# Antibody substitutions against a Citricoccus cytoplasmic protein

Our target was a cytoplasmic protein from Citricoccus: MSQDPTETDGDLYATIFENEKVRVLEYRDTPGTRTHKHHHGDSLMVTLSDFQREITVAGSTRPVPLAANQVQWLPAQDHVGHNVGTTDTHVLFVELK

We began with this antibody Fv, its heavy (HC) and light (LC) chains each numbered sequentially: VH: EVQLVESGGGLIQPGGSLRLSCAASGLNFSLERMHWVRQAPGKGLEWVSVLFLDIITYYADSVKGRFTISRNNSKNTLYLQMNSLRAEDTAIYYCARDYVNYFDSWGQGTLVTVSS VL: DIQMTQSPSSVSASVGDRVTITCRASQGRSYSYAWYQQKPGKAPQLLIYAASNLYSGVPPRFSGSGSGTDFTLTITSLQPEDFASYYCQQVGRLPKYTFGGGTKVEIK

Backbone model:
Amino acid sequence: MSQDPTETDGDLYATIFENEKVRVLEYRDTPGTRTHKHHHGDSLMVTLSDFQREITVAGSTRPVPLAANQVQWLPAQDHVGHNVGTTDTHVLFVELK
Amino acid sequence: EVQLVESGGGLIQPGGSLRLSCAASGLNFSLERMHWVRQAPGKGLEWVSVLFLDIITYYADSVKGRFTISRNNSKNTLYLQMNSLRAEDTAIYYCARDYVNYFDSWGQGTLVTVSS
Amino acid sequence: DIQMTQSPSSVSASVGDRVTITCRASQGRSYSYAWYQQKPGKAPQLLIYAASNLYSGVPPRFSGSGSGTDFTLTITSLQPEDFASYYCQQVGRLPKYTFGGGTKVEIK
């Protein structure tokens, strides 16, 4: 069973660039959206909106409030995301291969 | 409310050029993934091109090298520069907004006729 | 590139009929499918996204389903406003988009 975000949550994740070294995903959602559990490889997350999310990893839930125009490292993980704020989530993930 | 309005269509001879425009409102235009989709008379829909973040572009093989998608964010306007036009480019051209792989907003279309 | 085969190309039906339209993709992506309705002289409109989700304002007589490479659009009780052309759509690995050839639903 695939845990690829474009297959588990293809209404939220779109591939916008890919070569042999990287894949770039665009992620968008609205307040209240919750994803399926999915796998990210090591990636950079680039925020395009202000948002407040909760991320659940291995049953543990943590708040992730971020401002637009931030770059953050996301180590490889399986997680569920939940938009608990009042604004859309809009981010890019630059996944390393 | 998202509104998309195309313009610039017309009759042109093979080998000619046209530039289509799509005026957009009701969205944060610079962050939207914008497309051109065309439909030849009596035929189905054919995706043409996409633009995101001003630098990420893809084209259908049938138009690659001849068409260029671009936009002016200060005018909220998407463009399609069409060069070396052929009879098979005759179609209604729609602009559309892509919300994560799905076209949820469409313009009314503008007709391009390529004929001698 | 994904190739999409849509069938039937046309169907004659009466108000109240059940209509089923199918699409087969050369490669399966479970959440990458959409269905559009297009009335004569009008732009297409989104009906179904992510294979089975109704877009806002779409009547519940429309439904989408499918798995792997085979996907269907069903209209359970055809209404006069449903006589139109219908297109399926999928996006490939690179963001190149492919539509099915279309299905025209006509009055019998």

All structures were computer models, and all binding effects were predicted from them rather than measured.

## HC Leu31Thr + HC Val100Trp

We first tried HC Leu31Thr + HC Val100Trp, and predicted binding was greatly reduced. Leu31 had only brushed the target, whereas Val100 had nestled against target Asp11, Leu12, Tyr13 and Arg28. The variant could not be placed reliably. Perhaps tryptophan was too bulky, but either substitution could have been responsible.

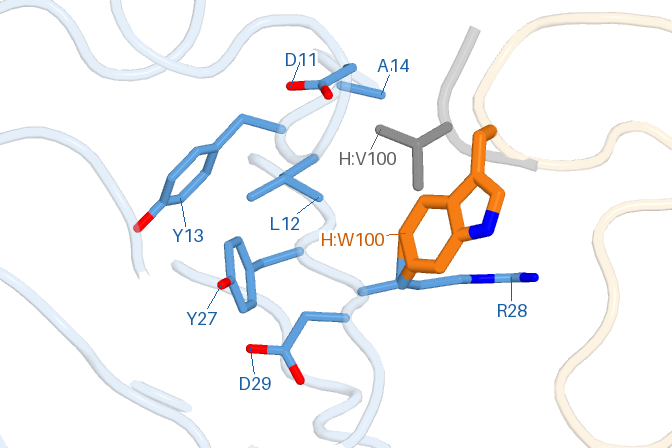
HC Val100Trp, with the old side chain gray, the new one orange, and target residues including Leu12, Tyr13 and Arg28 blue. Here and below, any dashes link polar atoms that lie close in one sampled model; the description keeps to bonds found in a majority of the models.

## HC Arg33Lys

HC Arg33Lys was expected to enhance affinity, and became the best design so far. Both side chains formed a salt bridge with target Glu26. Elsewhere, LC Gly92 gained a backbone hydrogen bond with target Thr15, while HC Val100 lost its packing on target Asp11. The slimmer lysine may have let the interface settle differently.

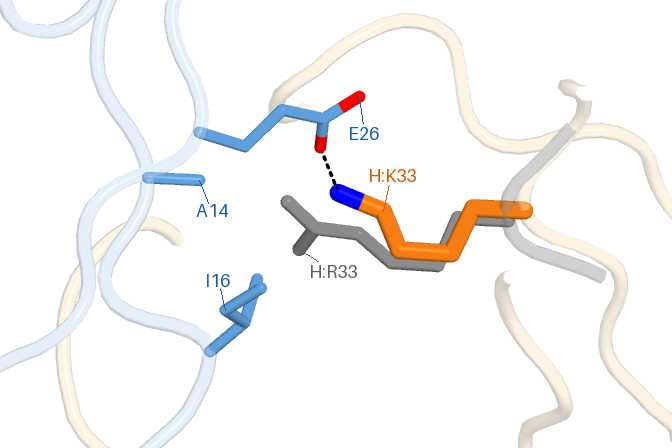
HC Arg33Lys beside target Ala14, Ile16 and Glu26.

## HC Leu53Met + LC Ser32Leu

Adding HC Leu53Met + LC Ser32Leu was strongly disfavored by the calculation. Methionine lost leucine's faint contact with target Leu92, and LC position 32 still only grazed target Gly10. The binder shifted and lost the new hydrogen bond to target Thr15, suggesting that even marginal positions had limited room.

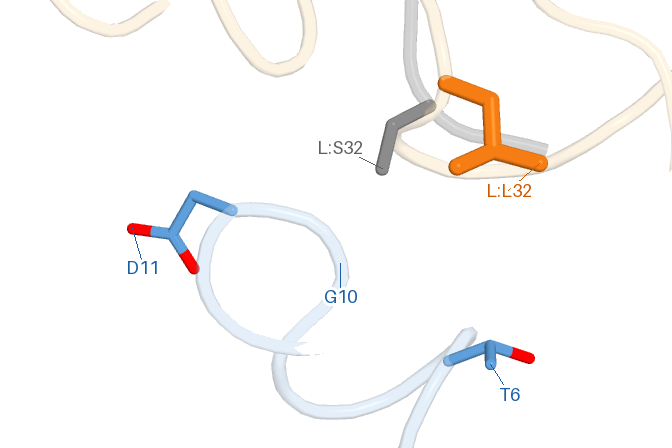
LC Ser32Leu near target Thr6, Gly10 and Asp11.

## HC Lys33Arg + HC Ile56Arg

The predicted effect of HC Lys33Arg + HC Ile56Arg was strongly negative. No dependable binding arrangement emerged. Notice that this was simply the starting design, where Arg33 had paired with target Glu26, plus Arg56. That pointed to Arg56, perhaps because it brought a charge where isoleucine had skimmed the hydrophobic target Ile16.

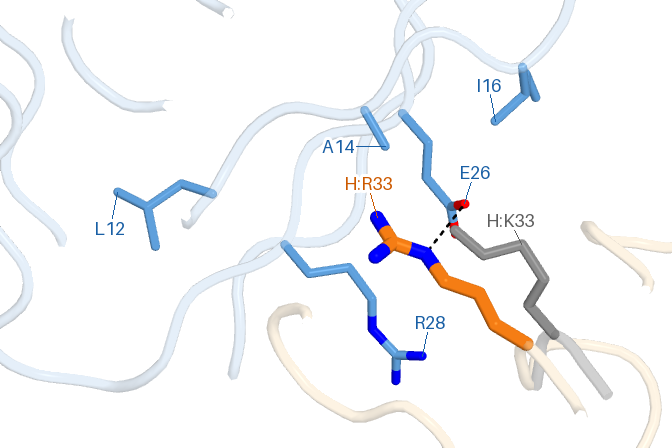
HC Lys33Arg with target residues including Glu26 and Arg28.

## HC Ile56Phe + LC Arg93Ser

Predicted binding improved with HC Ile56Phe + LC Arg93Ser, and both were carried forward. Phenylalanine turned a glancing contact into packing against target Ile16 and Phe17. Serine gave up a salt bridge with target Glu18, but also removed a positive charge near target Arg23. Better hydrophobic coverage, less repulsion, or both could have helped.

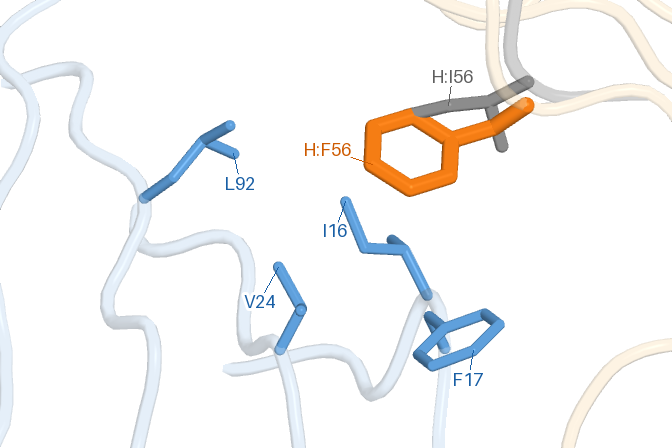
HC Ile56Phe beside target Ile16, Phe17, Val24 and Leu92.

## HC Tyr99Gly

HC Tyr99Gly was expected to reduce affinity. Tyrosine had rested against target Arg28, and glycine made no lasting contact. Although HC Tyr58 gained packing on target Ile16, that apparently could not offset a missing ring and a potentially looser loop.

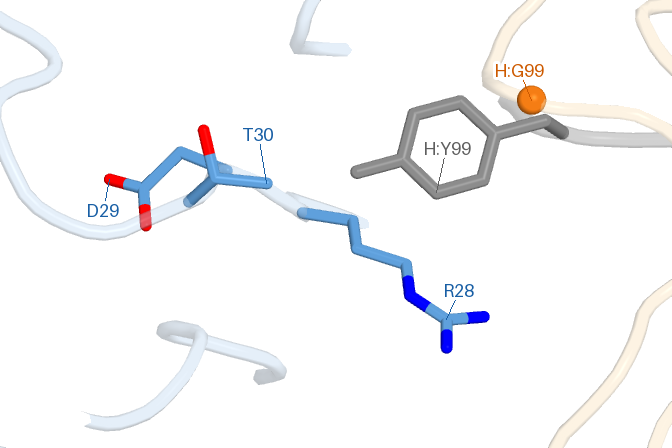
HC Tyr99Gly near target Arg28, Asp29 and Thr30.

## HC Leu31Val

With HC Leu31Val, predicted binding was essentially unchanged, so leucine stayed. Valine packed against target His90, which leucine had merely grazed. HC Leu53 also gained packing on target Leu92, and HC Tyr99 gained hydrogen bonds to target Asp88 and the Asp29 backbone. Why these brought no benefit was unclear.

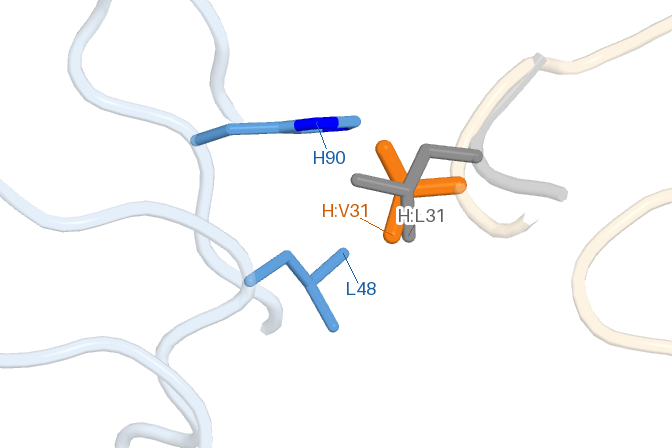
HC Leu31Val beside target Leu48 and His90.

## HC Phe52Asn + LC Tyr31Leu

Next came HC Phe52Asn + LC Tyr31Leu, which sharply reduced predicted binding. Phe52 had covered target Ile16, Glu26 and Leu92, while Tyr31 had lain along target Glu7, Thr8 and Gly10. Without both rings, the binder's placement was uncertain. Small, polar asparagine was plausibly a poor match for that largely hydrophobic patch, though its effect was not isolated.

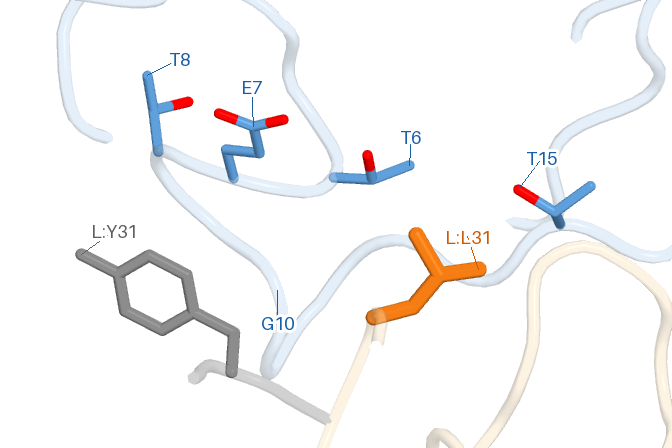
LC Tyr31Leu, overlaid on the earlier design's pose, near target Glu7, Thr8 and Gly10.

## LC Val91Lys

The predicted effect of LC Val91Lys was roughly neutral, and it was not kept. Valine had made no persistent contact, whereas lysine reached the backbone of target Thr15 with a hydrogen bond. The cost of taking a charged group out of water may have cancelled that gain.

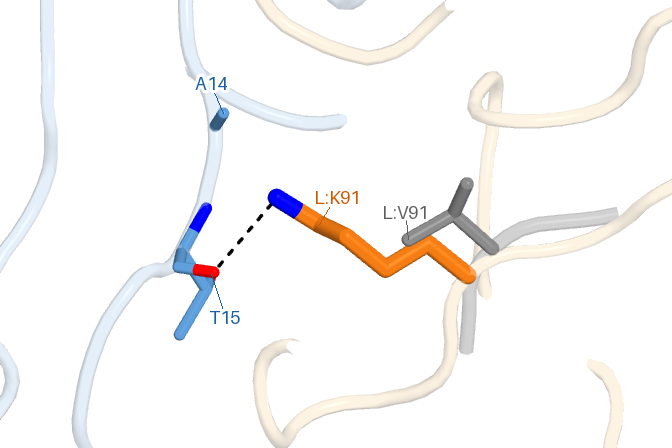
LC Val91Lys near target Ala14 and Thr15.

## HC Glu32Gln + HC Phe56Trp

The calculation disfavored HC Glu32Gln + HC Phe56Trp. Glutamine replaced the salt bridge to target Arg28 with a hydrogen bond. Tryptophan still covered target Ile16 and Phe17, and also reached Val24 and Leu92. The lost charge pairing may have outweighed that wider coverage, or the larger ring may have fitted less comfortably.

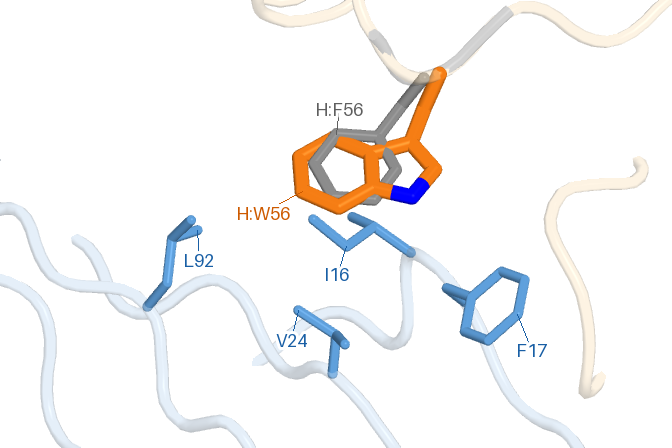
HC Phe56Trp beside target Ile16, Phe17, Val24 and Leu92.

## HC Asp98Ala + HC Tyr102Arg

HC Asp98Ala + HC Tyr102Arg was favored by the calculation and became the best design so far. Asp98 had lacked a stable target contact, and alanine just brushed target Arg28. Arg102 hydrogen-bonded to the backbone of target Asp11, which tyrosine had only skimmed, although HC Asn101 lost its bonds to the target Gly10 and Tyr13 backbones. Both substitutions made the loop more positive, which may have suited the acidic target Asp11.

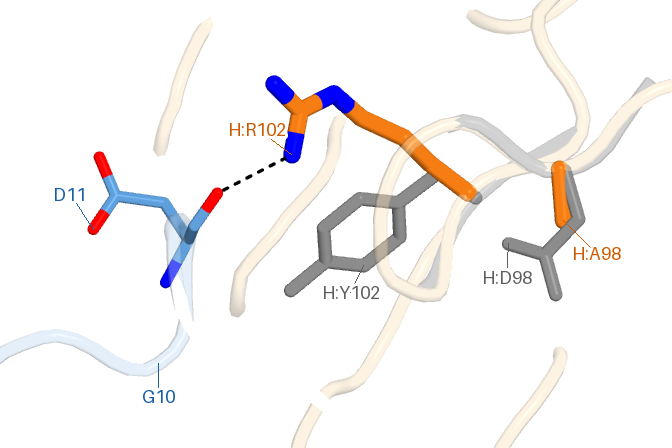
HC Asp98Ala + HC Tyr102Arg with target Gly10 and Asp11.

## LC Tyr31Ser

LC Tyr31Ser left predicted binding about the same and was set aside. Tyrosine had by now been packing against target Thr6. Serine instead hydrogen-bonded to that residue's backbone and packed against target Gly10, apparently an even trade.

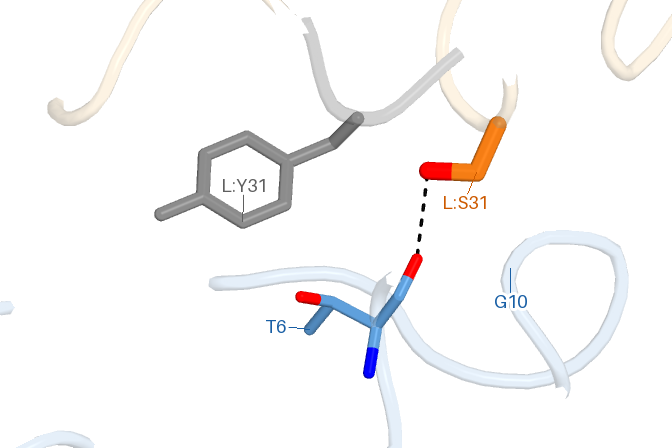
LC Tyr31Ser near target Thr6 and Gly10, with the old binder overlaid on the new pose.

## HC Leu31Val + LC Tyr31Ser

Together, HC Leu31Val + LC Tyr31Ser were expected to leave affinity much as it was, and neither was adopted. Valine sat more closely against target Leu48 and His90 than leucine had. Serine this time held no steady contact, suggesting that the tyrosine's contact with target Thr6 was dispensable.

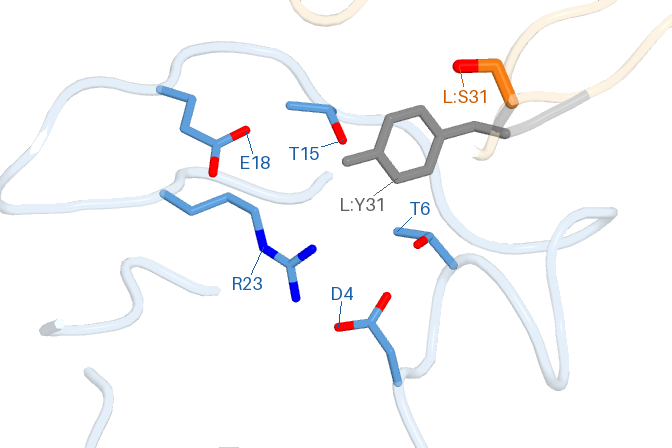
LC Tyr31Ser with target residues including Thr6, Thr15 and Glu18.

## HC Tyr99Gln + HC Arg102Tyr

For HC Tyr99Gln + HC Arg102Tyr, the predicted effect was negative. Glutamine scarcely reached target Arg28, and restoring Tyr102 removed the hydrogen bond to target Asp11. LC Tyr49 also lost its packing there, while HC Asn101 regained its bond to target Gly10. Either substitution could have mattered, though the earlier glycine result also argued for a ring at HC position 99.

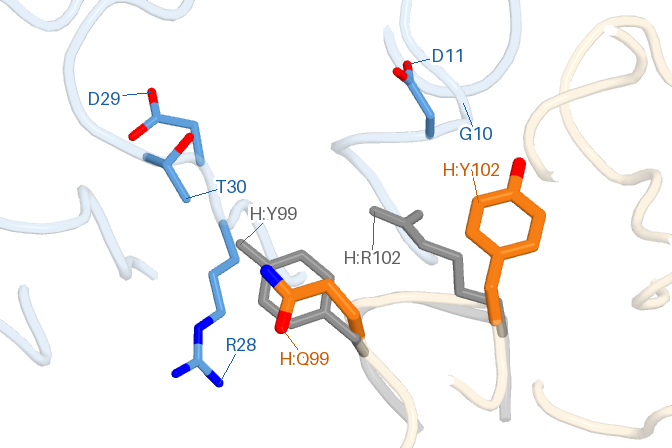
HC Tyr99Gln + HC Arg102Tyr with target residues including Asp11 and Arg28.

## LC Tyr31Ser + LC Leu94Thr

LC Tyr31Ser + LC Leu94Thr was neither clearly favored nor disfavored by the calculation, so the best design so far stood. Serine again traded packing on target Thr6 for a backbone hydrogen bond. Threonine lost only leucine's slight touch on target Glu18.

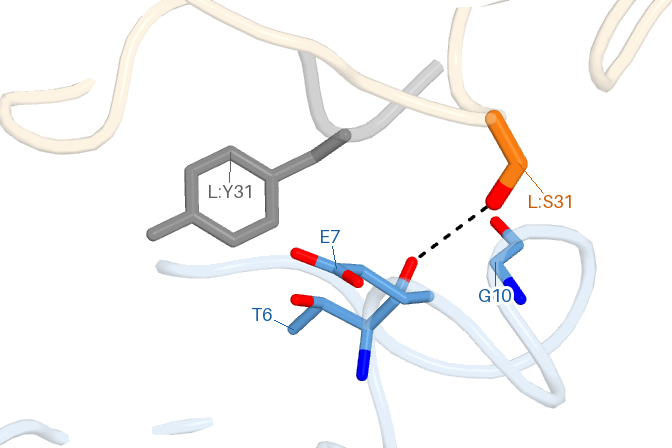
LC Tyr31Ser near target Thr6, Glu7 and Gly10, with the old binder superimposed on the new pose.

## HC Phe52Glu + LC Ala50Tyr

Predicted binding was reduced by HC Phe52Glu + LC Ala50Tyr. Glutamate kept contact with target Ile16, but lost packing on target His90 and Leu92 and put a negative charge beside target Glu26. Tyrosine retained alanine's packing on target Asp11 and added hydrogen bonds to the target Glu7 and Gly10 backbones. Several neighboring contacts rearranged too. Repulsion and lost hydrophobic contact plausibly outweighed the new bonds.

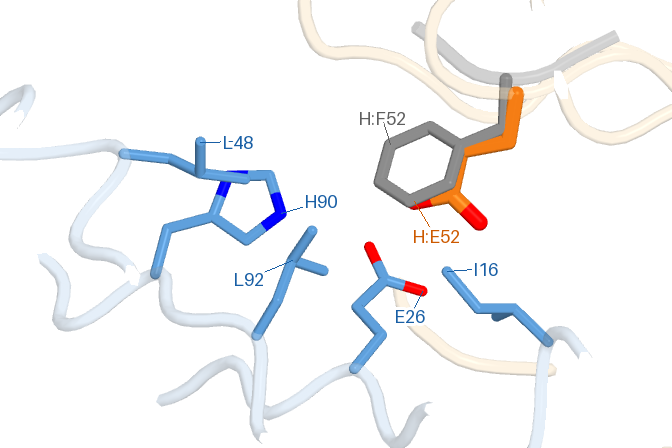
HC Phe52Glu among target Ile16, Glu26, His90 and Leu92.

## The design with HC Arg33Lys + HC Ile56Phe + HC Asp98Ala + HC Tyr102Arg + LC Arg93Ser

The overall best design carried these five substitutions. Its interface was modelled with confidence, and its predicted binding was greatly improved over the start.

Its sequence was: VH: EVQLVESGGGLIQPGGSLRLSCAASGLNFSLEKMHWVRQAPGKGLEWVSVLFLDIFTYYADSVKGRFTISRNNSKNTLYLQMNSLRAEDTAIYYCARAYVNRFDSWGQGTLVTVSS VL: DIQMTQSPSSVSASVGDRVTITCRASQGRSYSYAWYQQKPGKAPQLLIYAASNLYSGVPPRFSGSGSGTDFTLTITSLQPEDFASYYCQQVGSLPKYTFGGGTKVEIK

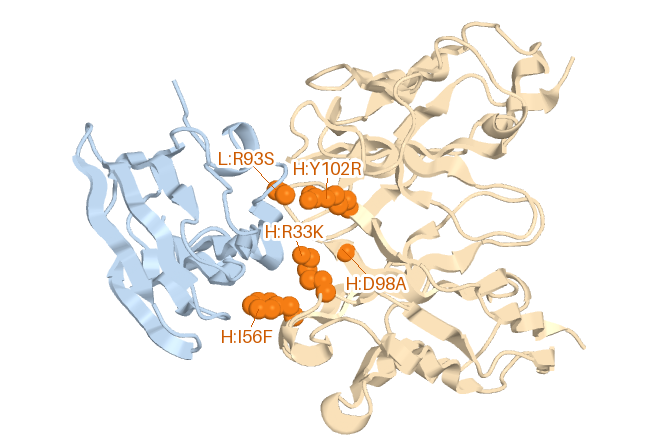
The whole final complex, with the target pale blue, the binder pale orange and the substituted side chains as orange spheres.

So what did this target want from a binder? The predictions favored an interface carried mainly by the heavy chain. Phenylalanines at HC positions 52 and 56 covered the hydrophobic patch around target Ile16, Phe17 and Leu92, and HC Tyr58 hydrogen-bonded to the target Ile16 backbone. Opposite charges met nearby: HC Lys33, preferred over arginine, paired with target Glu26, and HC Glu32 with target Arg28, against which HC Tyr99 packed. At the target loop around Asp11, the favored design combined compact HC Val100 with HC Ala98 and HC Arg102.

The predictions went against variants that put a charge at HC position 52 or 56, neutralized HC Glu32, removed the ring at HC position 52 or 99, or put tryptophan at HC position 100, although most of that evidence came from paired substitutions. Position 31 on either chain and LC positions 91 and 94 tolerated some change, but extra contacts there did not by themselves improve predicted binding.